A surface built largely from loops, with oily and charged side chains side by side, poses an awkward chemical problem: a binder has to cover the hydrophobic groups without stripping water from charges it cannot pair. Here that surface belongs to the flagellar assembly factor FliW from Aneurinibacillus, and the binder is a nanobody. Every structure and every verdict on binding below comes from computation, and none from experiment.

The target sequence: MMRTLQTSLFGEITYSTEEIYVFEEGIPGFSNLKEFIFLKVEDSPFTVMHAVAEDTYFFLIDPFERYGKYEFSLNQSAREKLGAEKREDILCYAIVVLREPLMDSTANLSAPIIINRETRRGLQFILEQSPYSVRTPLFRVEKTAEQEAEKR

The starting nanobody: QVQLVESGGGLVQAGGSLRLSCAASGFTGIILSMRWYRQAPGKEREWVAAIRVFDDKTYYADSVKGRFTISRDNAKNTVYLQMNSLKPEDTAVYYCNVRVLFPPSGQYDYWGQGTQVTVSA

The predicted pose of the binder on its target:
């Protein structure tokens, strides 16, 4: 079933009800928003997690692509809420805050967004006692030894 | 005030080369990509190439892949299209396009006025 949504970012968009992800508890600060679609922003690494009920959205990035040493494990409760049976069905995102100037933008690596593309369930998973920050720099990522080897 | 200034078009023989440039200024939002389109007489405008500003990834239409190269100069906010091994079917008006994100107000495309490329047989 196709629906339309009026968005400030994209204008009017059309989506299938099969694209809806259900966040049964919402996300912290937005517990009333339980249904979202995930829209890639063309020509960028960003995805937008957009509520279907209103013009509320969050910018997302793939933290594993951006931060090479990022890792965590889902606990039993989270796996059950997601209906997780196959690791390949699990997608992970970090919420980003785009700032002016853009170089000051940050990503929340301490509370990733997790979805299961098979069950269409999602949650925000809070990483307790992790080394990751809610305000990790998005653009000023430290250079690696590989980059120094390329100078040779 | 937003400005897109295109240059580098002209007449060239088949097999020849041209380099197009487009200088972008006056943008206050987040520039997502810089792109080239073209429109031949009697045809619809078609996408040619794009460069993603975040990481400089490049993308090409199949018809130009291997012959055209898109690049940019971050310091000058300028995008280039190096066109090699030109064919008569590459004859078109070439348009610069810049896609900008203005959170939360939306996403906008800005277009240059175009530069004519003519490839003679």
């Amino acid at each position: 079933m196709m629906r339309t949504l009026q968005t400030s970012l994209f204008g009017e968009i059309t989506y299938s009800t099969e694209e809806i992800y259900v966040f049964e508890e919402g996300i912290p600060g937005f517990s009333n928003l339980k249904e979202f679609i995930f829209l890639k922003v063309e020509d960028s690494p960003f995805t937008v997690m957009h509520a279907v009920a209103e013009d509320t959205y969050f910018f997302l990035i793939d933290p594993f692509e951006r931060y090479g040493k990022y890792e965590f494990s889902l606990n039993q409760s989270a796996r059950e809420k997601l209906g997780a049976e196959k690791r390949e069905d699990i997608l992970c995102y970090a919420i980003v805050v785009l700032r002016e100037p853009l170089m000051d933008s940050t990503a929340n690596l301490s509370a990733p967004i997790i979805i299961n593309r098979e069950t269409r369930r999602g949650l925000q998973f809070i990483l307790e006692q992790s080394p990751y920050s809610v305000r990790t720099p998005l653009f000023r990522v430290e250079k690696t030894a590989e980059q120094e080897a390329e100078k040779r | 005030q937003v400005q897109l200034v295109e240059s580098g078009g002209g007449l060239v023989q088949a097999g020849g080369s041209l380099r197009l440039s487009c200088a972008a200024s006056g943008f206050t939002g987040i520039i997502l990509s810089m792109r080239w389109y073209r429109q031949a007489p009697g045809k619809e405008r078609e996408w040619v190439a794009a460069i993603r500003v975040f990481d400089d990834k490049t993308y090409y239409a199949d018809s130009v892949k291997g012959r055209f190269t898109i690049s940019r100069d971050n310091a000058k906010n300028t995008v280039y299209l190096q066109m090699n091994s030109l064919k008569p079917e590459d004859t078109a008006v070439y348009y610069c396009n810049v896609r900008v994100l203005f959170p939360p107000s939306g996403q906008y495309d800005y277009w240059g006025q175009g530069t004519q490329v003519t490839v003679s047989a």

Residues are numbered sequentially along each chain, not by an antibody scheme. All mutations are in the nanobody, and each mutant is built from and compared with the reference, the best design so far. The first reference is the starting nanobody, which cannot be placed reliably on FliW.

## Mutant 1: S33G, L101V

Set against the reference, S33G with L101V is predicted to bind about equally. The mutations remove a hydroxyl from CDR1 and shorten a hydrophobic side chain in CDR3. Neither design docks convincingly, so the tie says little about what these positions need, and we keep the starting sequence.

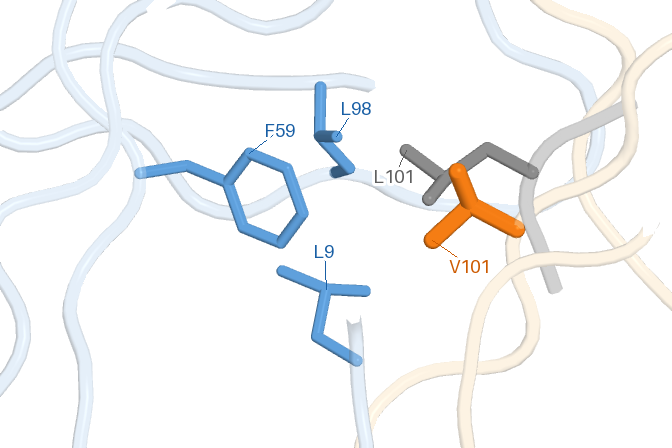
L101V near target Leu9, Phe59 and Leu98, with the old side chain in gray, the new one in orange and target residues in blue. Dashes in these pictures mark polar contacts in a single prediction; the text goes by what most predictions agree on, which may be fewer bonds.

## Mutant 2: L32F, R52Y, R99N

Predicted binding after L32F, R52Y and R99N is worse than that of the reference. CDR1 and CDR2 each gain an aromatic ring, while CDR2 and CDR3 each lose a positive charge. With no dependable model of the complex, I cannot assign the decline to any one mutation.

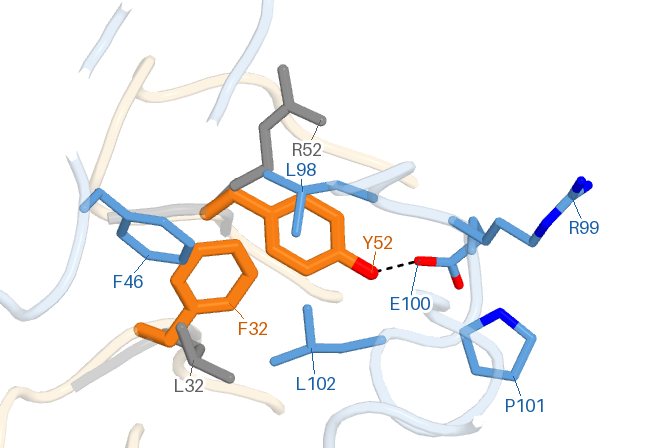
R52Y and L32F near target Phe46 and Leu98 through Leu102, with the old binder laid onto the new pose.

## Mutant 3: S33R, G106N

Given S33R and G106N, the mutant is expected to fall short of the reference. A long cation replaces a small hydroxyl in CDR1, and CDR3 gives up a flexible glycine. Placement is still uncertain, so no contact explains the result.

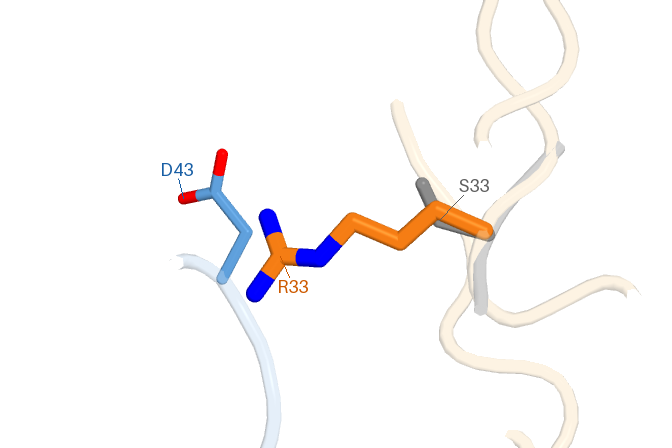
S33R beside target Asp43, with the old binder laid onto the new pose.

## Mutant 4: L32S, P103D

The next mutant carries L32S and P103D, and predicted binding declines. Both make the loops more polar, and the aspartate also removes proline's restraint on the CDR3 backbone. Losing hydrophobic surface could matter, but without a settled orientation that is a guess.

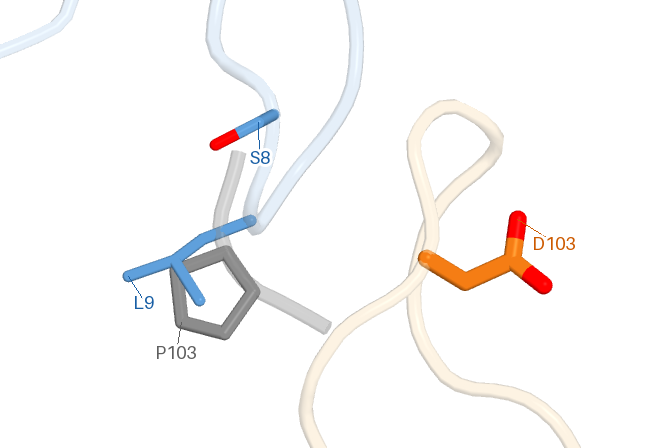
P103D near target Ser8 and Leu9, with the old binder laid onto the new pose.

## Mutant 5: S33Y, G106M

S33Y with G106M, compared with the reference, comes out worse in the prediction. Again two small residues grow, this time with uncharged side chains. The extra surface yields no credible docking, and either mutation could be responsible.

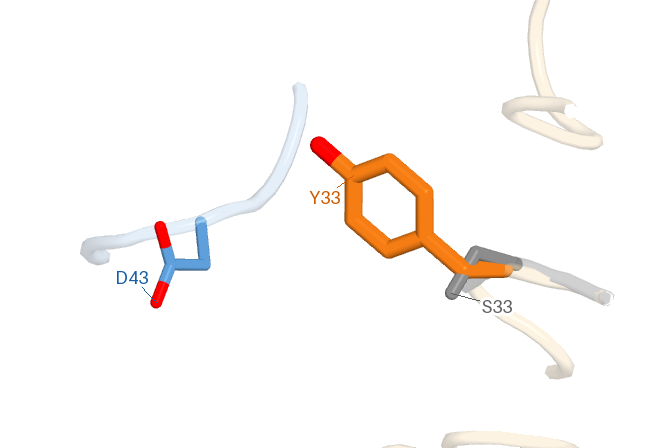
S33Y beside target Asp43, with the old binder laid onto the new pose.

## Mutant 6: P103T, G106R

After P103T and G106R, modelled binding is weaker than the reference's. Replacing a proline and a glycine alters the shapes CDR3 can adopt, and the arginine adds charge. The complex remains poorly defined, and the starting sequence is still the reference.

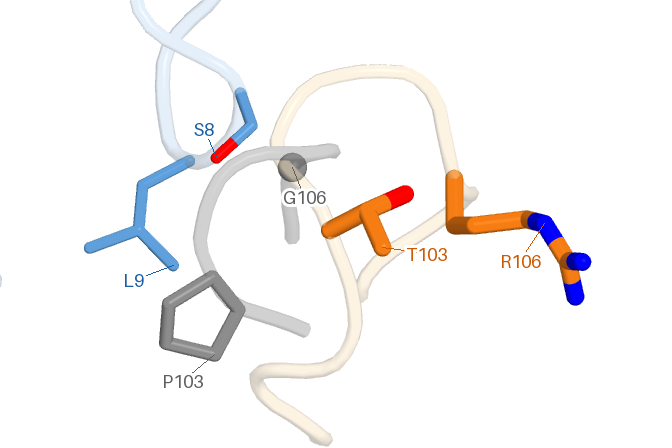
P103T and G106R near target Ser8 and Leu9, with the old binder laid onto the new pose.

## Mutant 7: R52Y, Q107I

With R52Y and Q107I, the nanobody is expected to surpass the reference, and both mutations are carried forward. We now have an interface to read. Binder Tyr52 lies against target Asp43, and binder Ile107 forms a main-chain hydrogen bond with the backbone of target Leu9.

That bond needs no particular side chain, though β-branched isoleucine may favor a suitably extended backbone. R52Y also appeared in mutant 2, which fared worse, so the tyrosine is no guarantee of a gain, and neither mutation is isolated here.

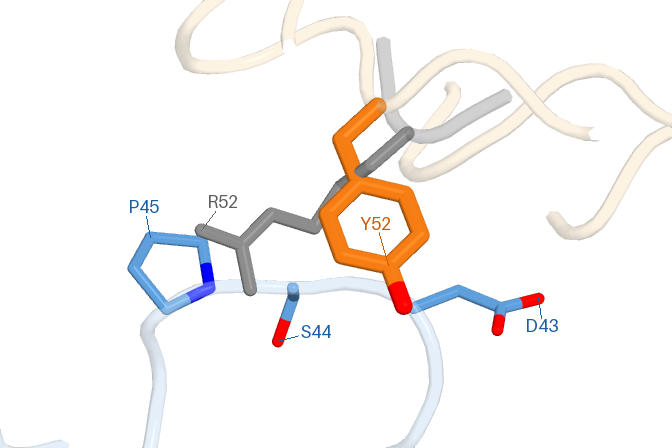
R52Y beside target Asp43, Ser44 and Pro45.

## Mutant 8: S33A, L101I

Two conservative mutations are made, S33A and L101I, and the predicted outcome is a steep decline. In the reference, binder Ser33 hydrogen-bonds to target Asp43, and binder Leu101 rests against target Phe59. Alanine cannot make that bond, and isoleucine branches closer to the backbone, which may spoil the fit against the ring. The mutant no longer docks reliably, and either change could be why.

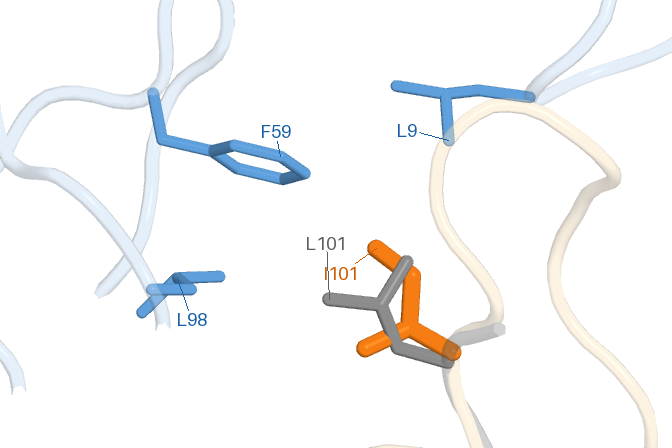
L101I with target Leu9, Phe59 and Leu98.

## Mutant 9: Y52F, F54W, G106K

Against the reference, the combination of Y52F, F54W and G106K is computed to be far worse. Binder Phe54 sits among target Pro45, Phe46, Arg66, Leu138 and Phe139, where tryptophan may be too large. Binder Tyr52 loses its hydroxyl next to target Asp43, and lysine replaces binder Gly106, which only grazes target Ser8 and Leu9. Crowding is plausible, but no trustworthy pose survives to confirm it.

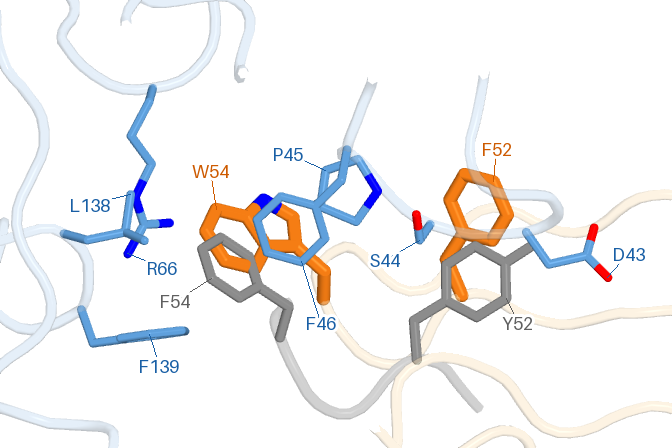
F54W and Y52F with target Asp43 through Phe46, Arg66, Leu138 and Phe139.

## Mutant 10: G29Q, I30V

Predicted binding after G29Q and I30V is much poorer than the reference's. Binder Ile30 nestles against target Leu98 and Leu102, and valine, one carbon shorter, may leave a gap. Binder Gly29 only brushes target Glu100, but its flexibility might help position Ile30. The placement becomes uncertain, leaving both explanations open.

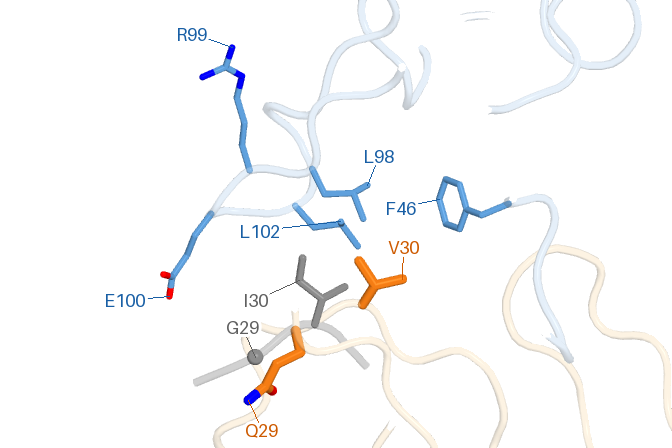
I30V and G29Q with target Phe46, Leu98, Arg99, Glu100 and Leu102.

## Mutant 11: F54V, D55E

Given F54V and D55E, the mutant is expected to surpass the reference by a wide margin, and it becomes the new reference. Binder Val54 keeps the contacts with target Pro45, Phe46 and Phe139 while giving up Arg66 and Leu138. Binder Asp55 had only skimmed target Arg66; the longer Glu55 lies against target Pro45. Over in CDR3, binder Pro103 gains contact with target Phe59.

I infer that a compact hydrophobe lets the whole nanobody seat better, though the glutamate may share the credit.

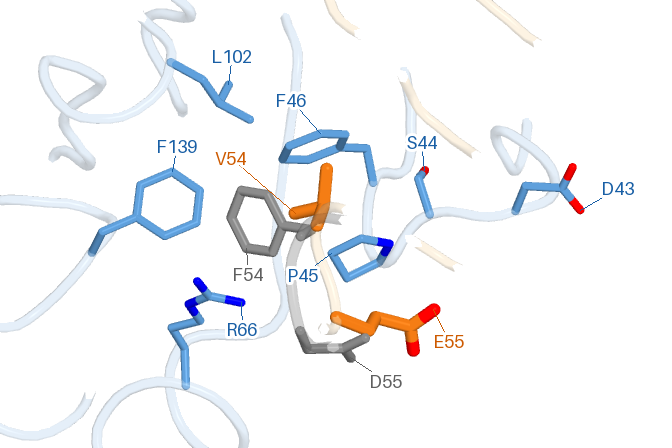
F54V and D55E with target Asp43 through Phe46, Arg66, Leu102 and Phe139.

## Mutant 12: P103L, S105N

CDR3 now receives P103L and S105N, with essentially no change in predicted binding. Binder Leu103 meets target Phe59 as the proline did, suggesting that either nonpolar side chain serves. Binder Asn105, like the serine, stays at the fringe of target Ser8. Binder Arg99 gains contact with target Asp43, but there is no net benefit and the reference stands.

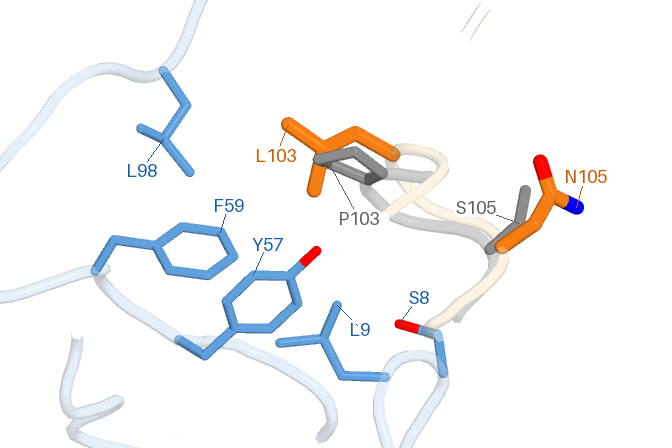
P103L and S105N with target Ser8, Leu9, Tyr57, Phe59 and Leu98.

## Mutant 13: R35K, P104G, S105N

Relative to the reference, R35K with P104G and S105N is predicted to be better, and all three are kept. Binder Lys35 preserves the arginine's salt bridge to target Asp43. The backbone hydrogen bond at binder position 104 switches from target Ser8 to Tyr57, perhaps because glycine frees the loop and offers an amide NH that proline lacks. Binder Pro103 leaves target Phe59, and binder Arg99 closes against target Asp43.

Binder Asn105 still hardly reaches target Ser8. It and the Arg99 contact both appeared in mutant 12 without a gain, so I suspect R35K or P104G matters more.

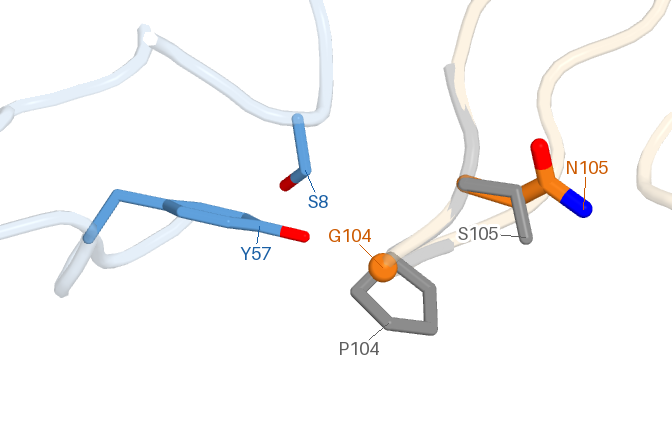
P104G and S105N with target Ser8 and Tyr57.

## Mutant 14: Y52K, V54F

With Y52K and V54F, computed binding is worse than that of the reference. Binder Lys52 touches target Asp43 as the tyrosine did, but forms no salt bridge. The restored binder Phe54 keeps valine's partners and adds target Leu102. Meanwhile binder Glu55 comes off target Pro45, and binder Arg99 loses its close packing with target Asp43.

As in mutant 11, the design with the larger residue at 54 is the poorer one, perhaps because the ring props the interface open, although the lysine may contribute.

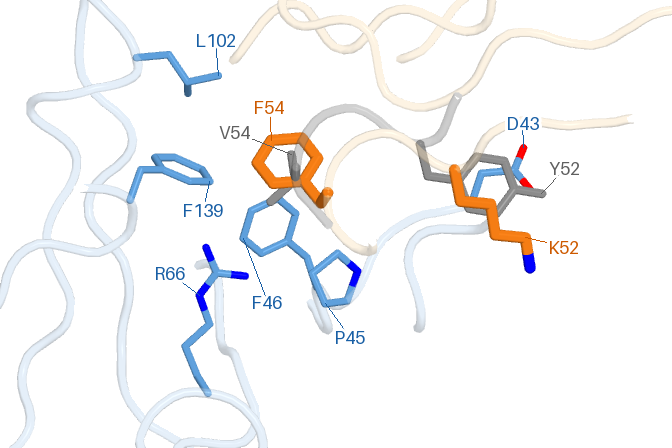
V54F and Y52K with target Asp43, Pro45, Phe46, Arg66, Leu102 and Phe139.

## Mutant 15: T28Y, K35Y, E55N

Given T28Y, K35Y and E55N, the mutant is expected to fall far short of the reference, and its docking is no longer reliable. Tyrosine cannot replace the salt bridge from binder Lys35 to target Asp43, which seems the likeliest cost. However, binder Glu55 is also shortened beside target Pro45, and a ring replaces binder Thr28, which lay at the edge of target Glu100.

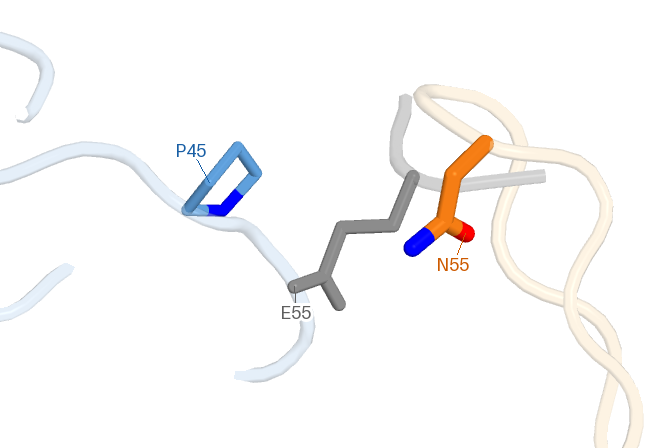
E55N beside target Pro45, with the mutant laid onto the earlier design's pose.

## Mutant 16: G104A, G106K

Two CDR3 glycines are replaced through G104A and G106K, and predicted binding drops sharply, leaving no well-defined complex. Alanine could in principle keep binder Gly104's backbone bond to target Tyr57, but may disfavor the required turn. Binder Gly106 makes only glancing contact with target Ser8 and Leu9, yet every mutant replacing it has fared worse. That suggests a role in loop shape, although it never changes alone.

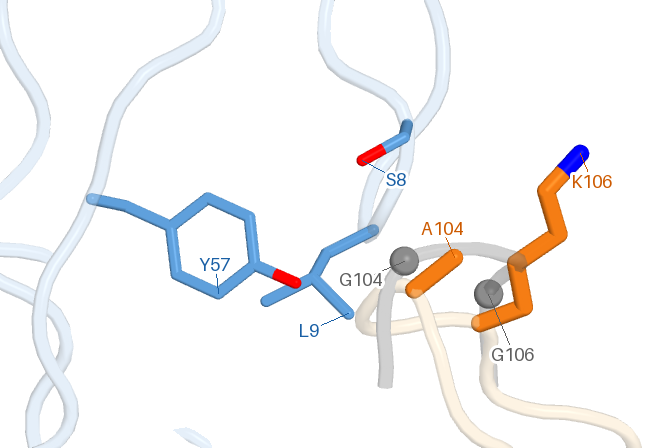
G104A and G106K near target Ser8, Leu9 and Tyr57, with the mutant laid onto the earlier design's pose.

## Mutant 17: T28A, K35S, L101G

Compared with the reference, T28A with K35S and L101G is predicted to be far worse, with no dependable placement. Serine removes the charge that binder Lys35 offers target Asp43, and glycine deletes the side chain that binder Leu101 lays on target Phe59. Either loss could suffice. Binder Thr28, marginal at target Glu100, seems a less likely cause.

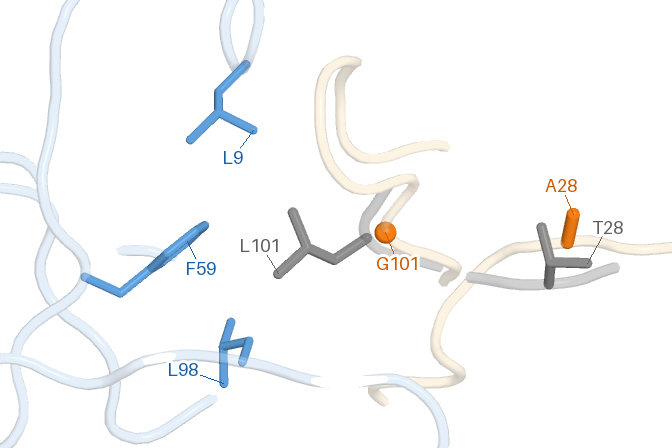
L101G and T28A, with target Leu9, Phe59 and Leu98 drawn and the mutant laid onto the earlier design's pose.

## The final design

The best design is mutant 13, carrying R35K, R52Y, F54V, D55E, P104G, S105N and Q107I. It is predicted to bind far better than the starting nanobody, through a confidently modelled interface.

Its sequence: QVQLVESGGGLVQAGGSLRLSCAASGFTGIILSMKWYRQAPGKEREWVAAIYVVEDKTYYADSVKGRFTISRDNAKNTVYLQMNSLKPEDTAVYYCNVRVLFPGNGIYDYWGQGTQVTVSA

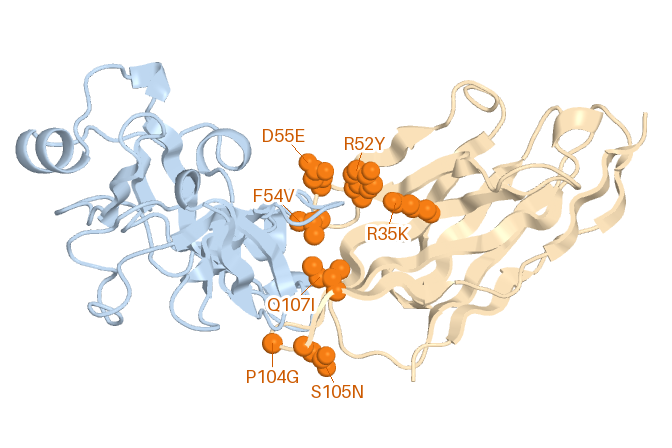
The whole final complex, with the target in pale blue, the binder in pale orange and side chains that differ from the start as orange spheres.

## What FliW wants

The predictions favor a binder that surrounds target Asp43 with complementary groups: salt bridges from binder Lys35 and Arg99, a hydrogen bond from Ser33, and Tyr52 alongside. Arginine also makes the bridge from position 35, whereas both mutants with a neutral residue there do badly.

Around that polar center, they favor modest aliphatic side chains. Binder Val54 meets target Pro45, Phe46 and Phe139, with binder Glu55 also against Pro45. Binder Ile30 covers target Leu98 and Leu102, binder Leu101 meets target Phe59, and binder Ile107 rests on target Phe10. CDR3 appears to benefit from glycine at 104, whose backbone bonds to target Tyr57, and at 106, while positions 103 and 105 look more forgiving.

The changes to avoid, on these predictions, are neutralizing position 35, removing the Ser33 hydroxyl, putting a large ring at 54, trimming or reshaping Ile30 and Leu101, and replacing those two glycines. Since every mutant combines mutations, each of these preferences remains an inference.